# Reading a nanobody interface on elongation factor Tu

Our target, from bacterial elongation factor Tu: MLRGTKREEVERGQVLAKPGSITPHTHFTGEVYVLSKEEGGRHTPFFNNYRPQFYFRTTDVTGAIELPKDKEMVMPGDNVTITVKLIAPIAMEEGLRFAIREGGRTVGAGVVSKIIE

Our starting binder, a nanobody: QVQLQESGGGLVMTGGSLRLSCAVSGRTSILRTYAWFRQAPGKEREFVSGMATLIDKTYSADSVKDRFTISRDKTKNTVYLQMNSLKPEDTAVYYCAAAKKVLSGKIPEPSEFDYWGQGTQVTVSS

Predicted structure:
């Protein structure tokens, strides 16, 4: 009998790993909040194919962002759904939280909403 | 499928303290912002304090920021409002609210919240 429910466990850099419950992936959608300038985020918008670092647990991995079809840019302070393709696989599951970083500075925060591959 | 239930309201003397609780149930994993609002007789519902969980940020209205603190116990799925140094003008019905979006950086409007509790009365007497 499968228990499919996981509590939301990650709010701030904390990681709970359960071997056998998550598998490595490179391609996912995330629901993201982009930090405003006042929150220490970017001063300018970003566009399709922006390649920041995605910080999962203790690891940064570069990934390319694909924006929704009808969205030309993302402004600081926006809530946005993005598609991400990482250059290397990361163990993940739906609900896993991550940071988006530029040179070690957090510019966004998100949660994995759908795993593609 | 998300429900919010406030408790902890009551009568308190000026200068006293009170802690409100908001039990959150249902699909809590989709929630990104929790907030407290209040509504005094004859006035509009106004923002008190909020918490954007995805970015670990709390924020409060200027009128209460030195006296009220929002917090959360993740294991109990409960949001709190600690109210200190209470004044008669704090008398109001206090509402817990939650949103599926991160609401940060500005004082949010009630219309930006997806789920609401029924409220708990706080009365501050002189």
């Amino acid at each position: 009998m499968l228990r499919g429910t996981k509590r939301e466990e990650v709010e701030r850099g904390q990681v709970l790993a359960k071997p056998g419950s998550i598998t490595p992936h490179t391609h996912f959608t995330g629901e993201v909040y982009v930090l405003s300038k006042e929150e220490g985020g970017r001063h300018t918008p970003f566009f399709n194919n922006y390649r920041p670092q995605f910080y999962f647990r203790t690891t940064d991995v570069t990934g390319a962002i694909e924006l929704p079809k009808d969205k030309e840019m993302v402004m600081p302070g926006d809530n946005v759904t993005i598609t991400v393709k990482l250059i290397a696989p990361i163990a993940m599951e739906e609900g896993l939280r991550f940071a988006i970083r530029e040179g070690g500075r957090t510019v966004g925060a998100g949660v994995v909403s759908k795993i593609i591959e | 499928q998300v429900q919010l239930q406030e408790s902890g309201g009551g009568l308190v003397m000026t200068g006293g303290s009170l802690r409100l609780s908001c039990a959150v149930s249902g699909r809590t994993s989709i929630l990104r912002t929790y907030a407290w609002f209040r509504q005094a007789p004859g006035k509009e519902r106004e923002f008190v304090s909020g918490m954007a969980t995805l970015i670990d940020k709390t924020y409060s209205a200027d009128s209460v920021k030195d006296r009220f603190t929002i917090s959360r116990d993740k294991t109990k799925n409960t949001v709190y409002l600690q109210m200190n140094s209470l004044k008669p003008e704090d008398t109001a019905v206090y509402y817990c609210a939650a949103a599926k979006k991160v609401l940060s950086g500005k004082i949010p409007e009630p219309s930006e919240f997806d789920y609401w509790g029924q409220g708990t009365q706080v009365t501050v007497s002189s």

Numbering runs sequentially along each chain, with no antibody scheme. The site is a patch of target strands bearing E31, Y33, N79 and R97, with E94 in a loop and E39 on a helix. At the start, the binder's R32 and K57 form salt bridges with E31 and E39, while its L54 rests on R97, A109 and G110.

Every structure and outcome here is computed by prediction, and none is measured.

## 1. S104→L

Carrying S104→L, the binder is predicted to bind far worse than the starting design, our current lead. This CDR3 serine hydrogen-bonds to the target's E39. Leucine cannot, which may be why no reliable pose emerges.

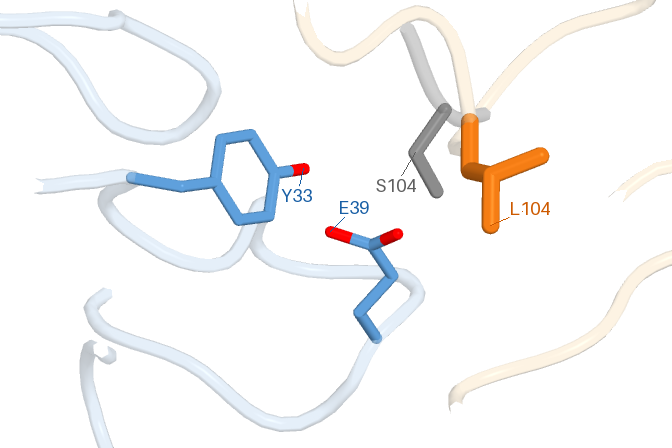
S104→L near target Y33 and E39, with the old side chain gray, the new one orange and target residues blue. Here and below, any dashes link polar atoms that lie close in one sampled model; only those that persist from model to model count as bonds in the text.

## 2. I55→V and V102→S

Together, I55→V and V102→S yield a much looser predicted binder. Both original side chains lie against the target's Y33, and both swaps remove hydrophobic surface. The placement becomes uncertain, and this variant cannot apportion the blame.

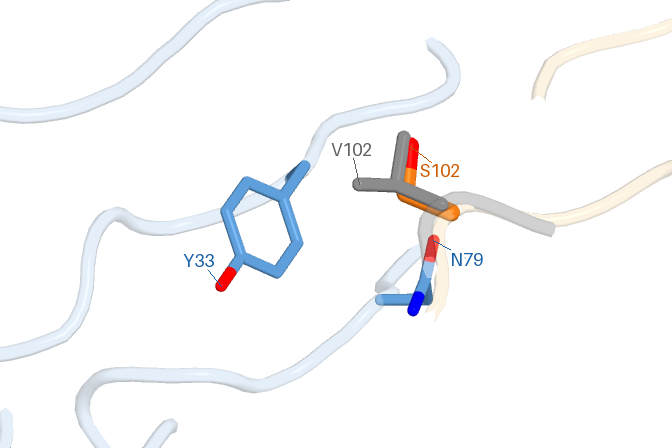
V102→S near target Y33 and N79, with the variant laid onto the earlier pose.

## 3. R32→I

For R32→I, the computed call is worse. In CDR1, a salt bridge to target E31 gives way to packing on E31 and V111. The binder shifts, bringing its R27 and I30 to E94 and its L31 backbone to R97. But T53 loses its backbone bond to R97, K101 leaves N79, and S104 leaves E39. Apparently the losses outweigh the gains.

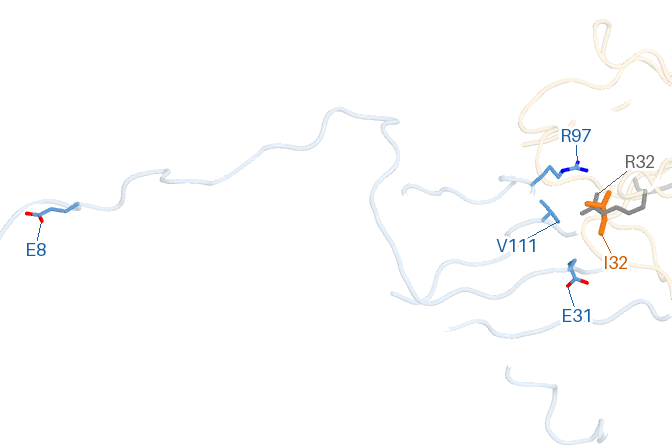
R32→I with target E31, R97 and V111.

## 4. V102→S

Predicted binding after V102→S alone is far worse than the current lead's. Valine packs against target Y33 while its backbone bonds to N79. With serine there is no dependable pose, suggesting that the starting arrangement needs that packing.

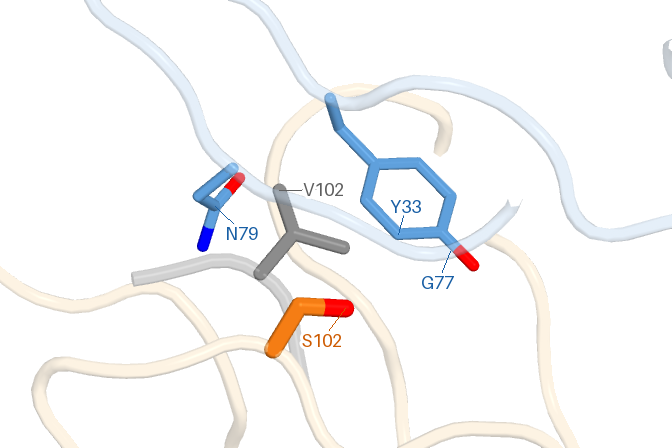
V102→S with target Y33, G77 and N79.

## 5. I55→V

Carrying I55→V, the modelled complex appears much less stable, with no settled pose. Valine is just one carbon shorter, so this CDR2 position may need isoleucine's full reach to cover target Y33.

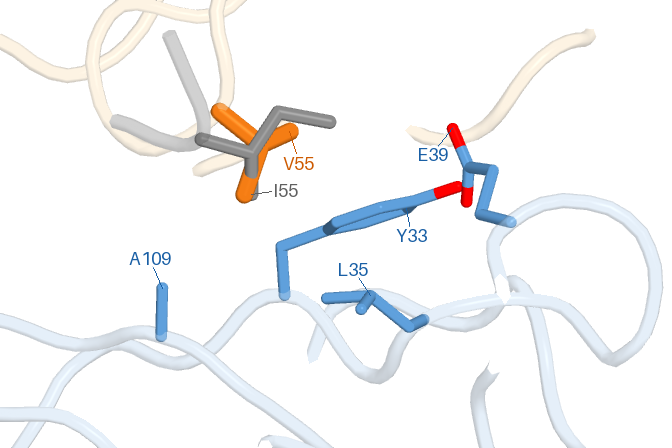
I55→V with target Y33, L35, E39 and A109.

## 6. D56→E and S104→W

With D56→E and S104→W, the binder is expected to bind far worse. D56 only grazes target R97, whereas S104 bonds to E39, and the variant cannot be placed reliably. Losing the serine hydroxyl again is a plausible cause, though neither swap is isolated.

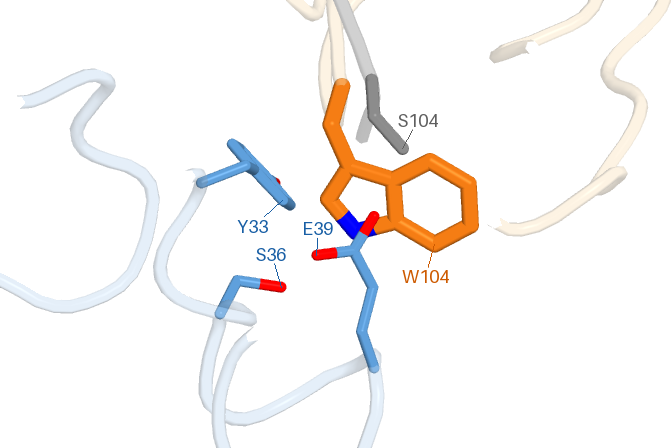
S104→W near target Y33, S36 and E39, with the variant laid onto the earlier pose.

## 7. R32→I and V102→S

Applied together, R32→I and V102→S yield a tighter predicted binder, and both are carried forward in a new lead. I32 gives up the E31 salt bridge and rests on target V111. S102 leaves Y33 to pack against and hydrogen-bond with N79.

The binder shifts again: R27 forms a salt bridge with E94, I30 packs there too, and the L31 backbone bonds to R97, while K101 releases N79 and S104 releases E39. This time T53 keeps its hold on R97. Each swap hurts alone, so serine probably suits the shifted pose that isoleucine encourages.

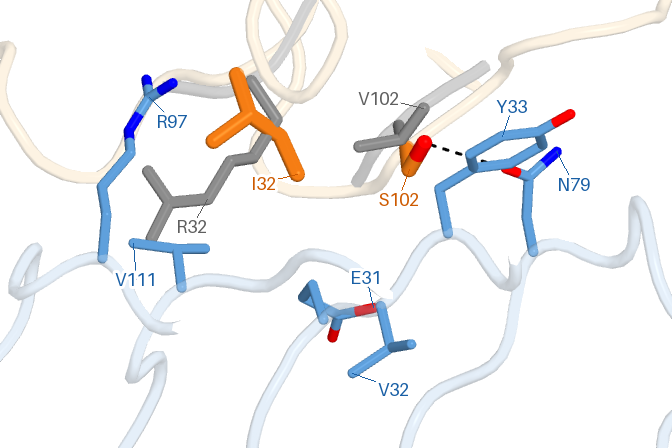
V102→S and R32→I with target E31, Y33, N79, R97 and V111, the old binder laid onto the new pose.

## 8. K57→R

For K57→R, the prediction is essentially no difference, and we keep lysine. Arginine preserves the salt bridge to target E39 and adds packing there, while binder S102 moves from N79 toward Y33 and K101 leaves E31. Either positive side chain seems to serve.

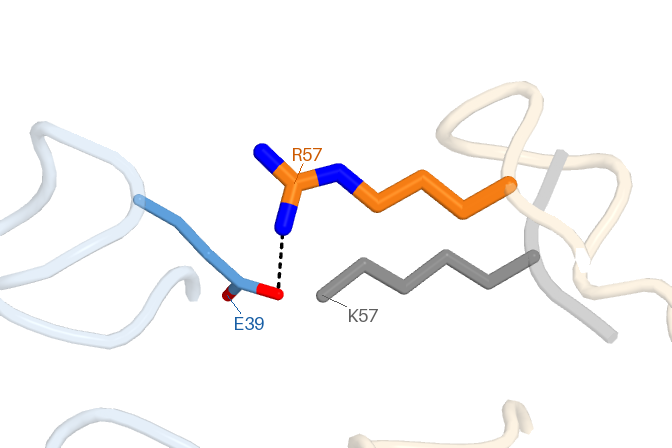
K57→R beside target E39.

## 9. I32→P

Modelled binding after I32→P is far worse than the current lead's. Proline hardly reaches target V111, and CDR1 loses its holds on E94 and its backbone bond to R97. New packing elsewhere does not compensate. Proline's constrained backbone may distort the loop.

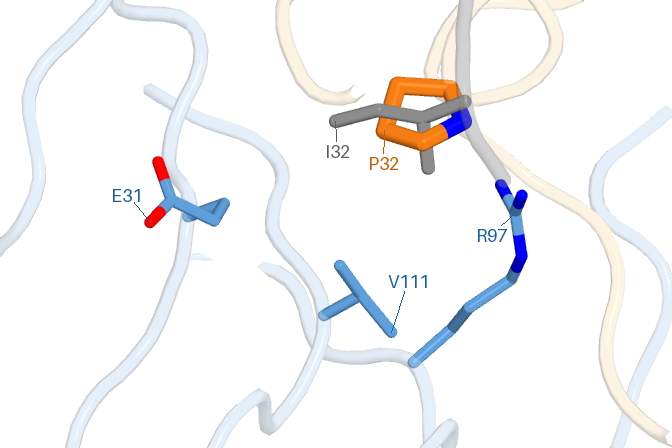
I32→P with target E31, R97 and V111.

## 10. L54→I

Carrying L54→I, the predicted complex appears much less stable. Isoleucine still touches target A109 and G110 but loses the packing on R97, even as binder S29 gains a backbone bond there. The two side chains are isomers, so shape probably matters here.

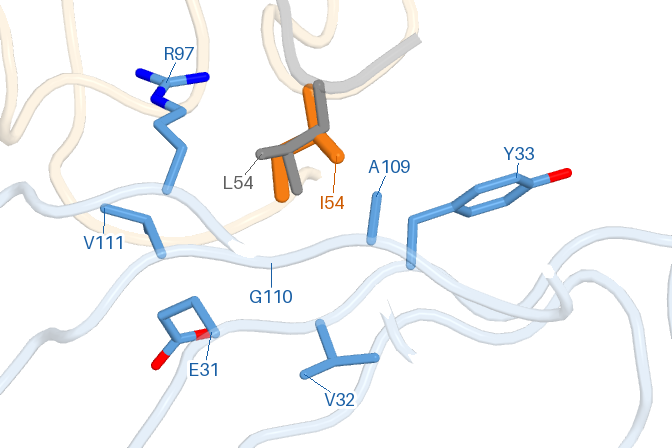
L54→I with target R97, A109, G110 and neighbors.

## 11. L31→V

With L31→V, the binder is expected to bind worse than the current lead. The backbone bond to target R97 survives, and S29 gains contacts with G95 and R97, but I30 leaves E94 and K101 leaves E31. The effect seems indirect, perhaps through the shape of CDR1.

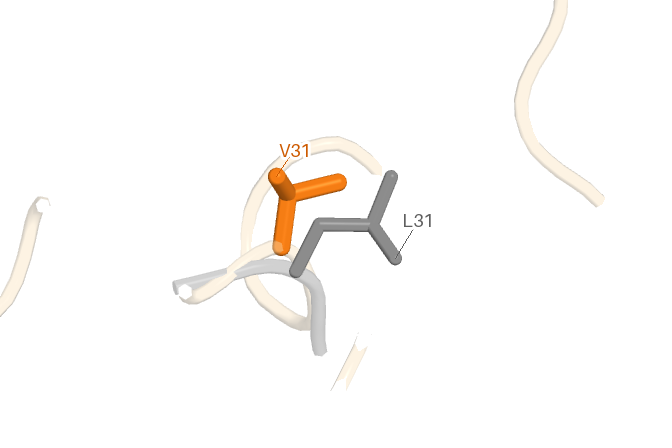
L31→V, with no target residue near enough to draw.

## 12. I32→R and A52→N

I32→R with A52→N yields a looser predicted binder. Arginine regains its salt bridge to target E31 but sits near the like charge of R97. N52 only brushes Y33, where alanine had no steady contact. The pose shifts and CDR1 lets go of E94 and R97. That suggests arginine undoes the earlier rearrangement, though asparagine may contribute.

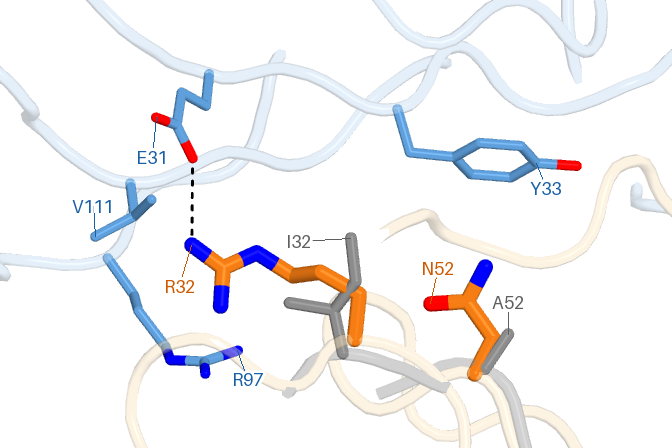
I32→R and A52→N with target E31, Y33, R97 and V111, the old binder laid onto the new pose.

## 13. T53→V

For T53→V, the computed call is far worse. Threonine hydrogen-bonds to target R97 through both backbone and side chain. Valine, similar in size but without the hydroxyl, scarcely touches it, and the binder's L31 loses its bond there too. That hydroxyl likely helps organize the interface.

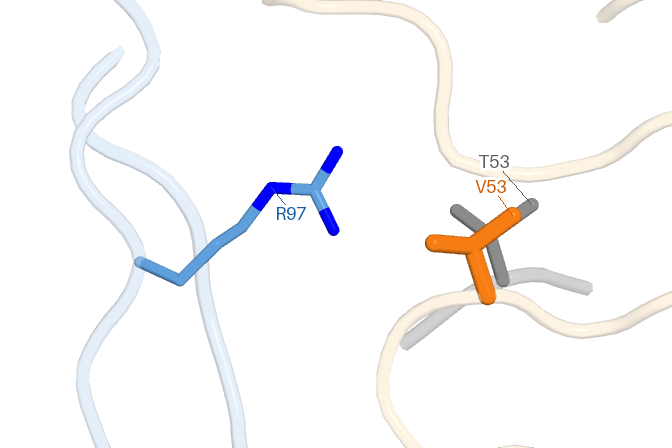
T53→V beside target R97.

## 14. L103→E

Predicted binding after L103→E is better than the current lead's, so this swap stays. Both side chains only skim target N79, so direct contact does not explain the gain. It may come from elsewhere: binder S104 now bonds to the N79 backbone, and S29 settles against G95.

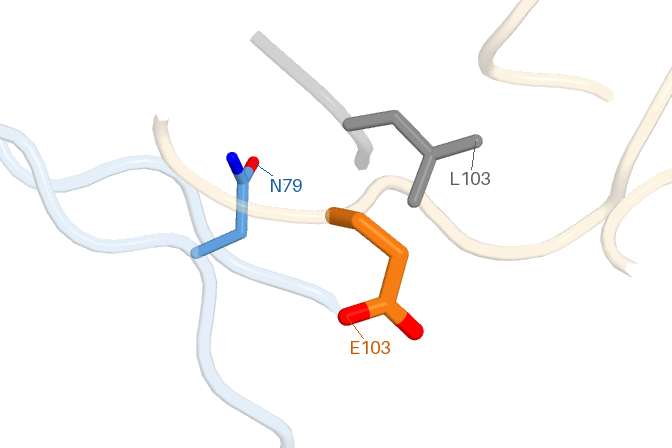
L103→E near target N79.

## 15. S29→V

Carrying S29→V, the modelled complex appears far less stable and has no trustworthy pose. Serine sits against target G95, and a branched, nonpolar valine may not fit so close to the target's backbone.

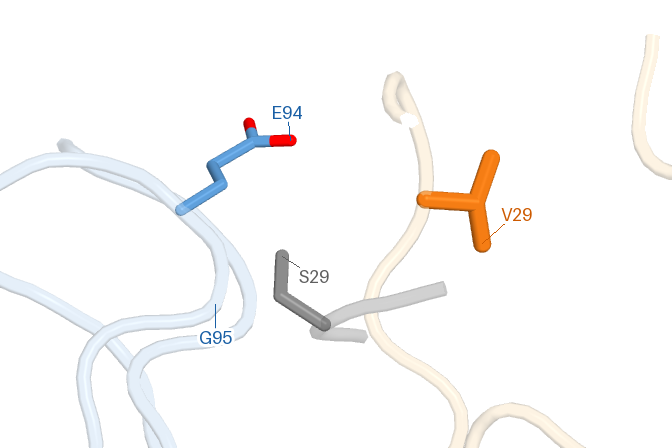
S29→V near target E94 and G95, with the variant laid onto the earlier pose.

## 16. R27→E and L54→W

With R27→E and L54→W, the binder is predicted to bind far worse, and its placement is unresolved. Glutamate puts a like charge where arginine pairs with target E94. Tryptophan may overfill leucine's seat among V32, R97, A109, G110 and V111. Either could be responsible.

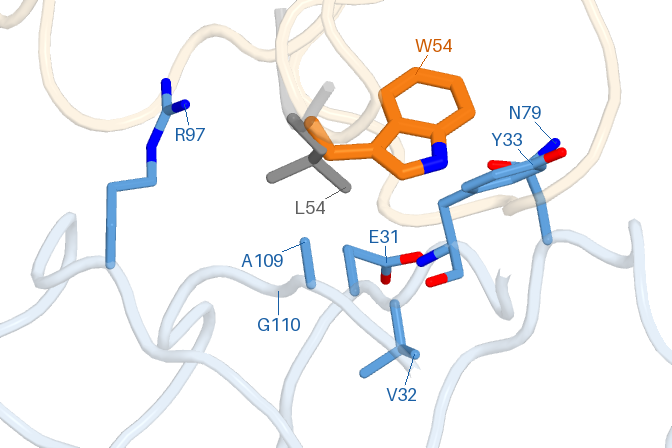
L54→W near target V32, R97, A109 and G110, with the variant laid onto the earlier pose.

## 17. L54→F and K57→D

L54→F with K57→D yields a much looser predicted binder, again without a convincing pose. A rigid ring replaces the closely fitted leucine, and an acid replaces the lysine paired with target E39. Crowding and repulsion are both plausible, and we cannot separate them.

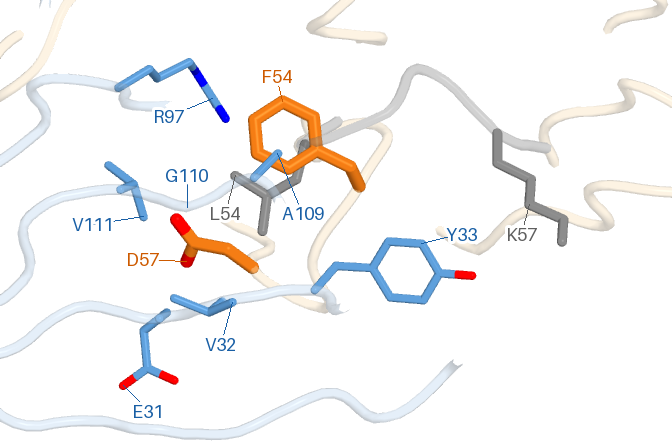
L54→F and K57→D, with target V32, R97, A109, G110 and V111.

## 18. A52→M

For A52→M, the computed call is better, and we keep it. Alanine makes no lasting target contact, whereas methionine's long, flexible side chain reaches Y33. Binder K57 also gains a hydrogen bond to that tyrosine, although I32 slips off V111. Fuller coverage of Y33 probably explains the gain.

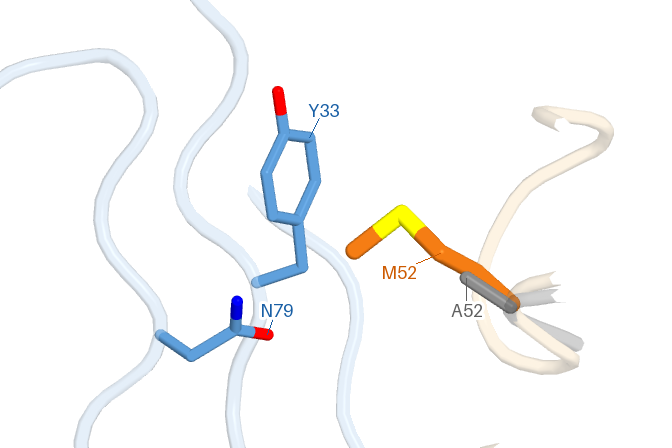
A52→M with target Y33 and N79.

## What this target wants

The best design carries R32→I, A52→M, V102→S and L103→E. It has a confidently modelled interface and is predicted to bind far better than the start.

Its sequence: QVQLQESGGGLVMTGGSLRLSCAVSGRTSILITYAWFRQAPGKEREFVSGMMTLIDKTYSADSVKDRFTISRDKTKNTVYLQMNSLKPEDTAVYYCAAAKKSESGKIPEPSEFDYWGQGTQVTVSS

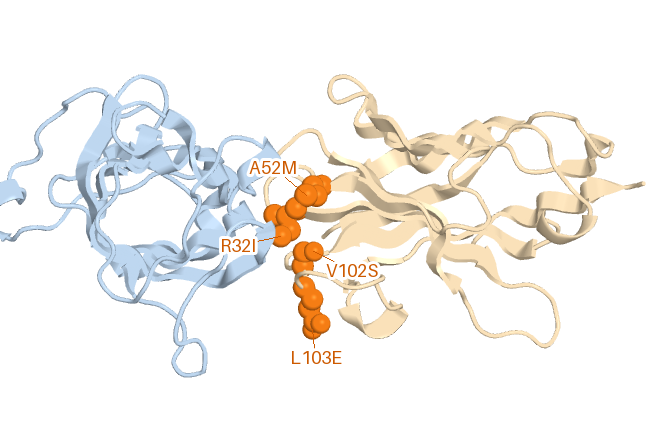
The final complex, target pale blue and binder pale orange, with changed side chains as orange spheres.

The predictions favor a closely fitted CDR2: leucine at 54 against the target's A109 and G110, threonine at 53 bonding to R97, and long hydrophobic side chains at 52 and 55 covering Y33. Around that core, they favor positive charges at binder 27 and 57, facing target E94 and E39.

In CDR1, they favor a small serine at 29 against G95, leucine at 31, and backbone bonds from both to R97. Isoleucine at 32 is favored in partnership with serine at 102. In CDR3, serines at 102 and 104 meet target N79, with glutamate preferred over leucine between them.

They argue against proline at 32, valine at 29, 31, 53 or 55, and reshaping L54. Bulk at 104 fares badly in the starting pose, and charge reversals at 27 and 57 look risky, though tested only alongside other swaps. Above all, judge a side chain in its pose: swaps predicted to hurt separately can help together.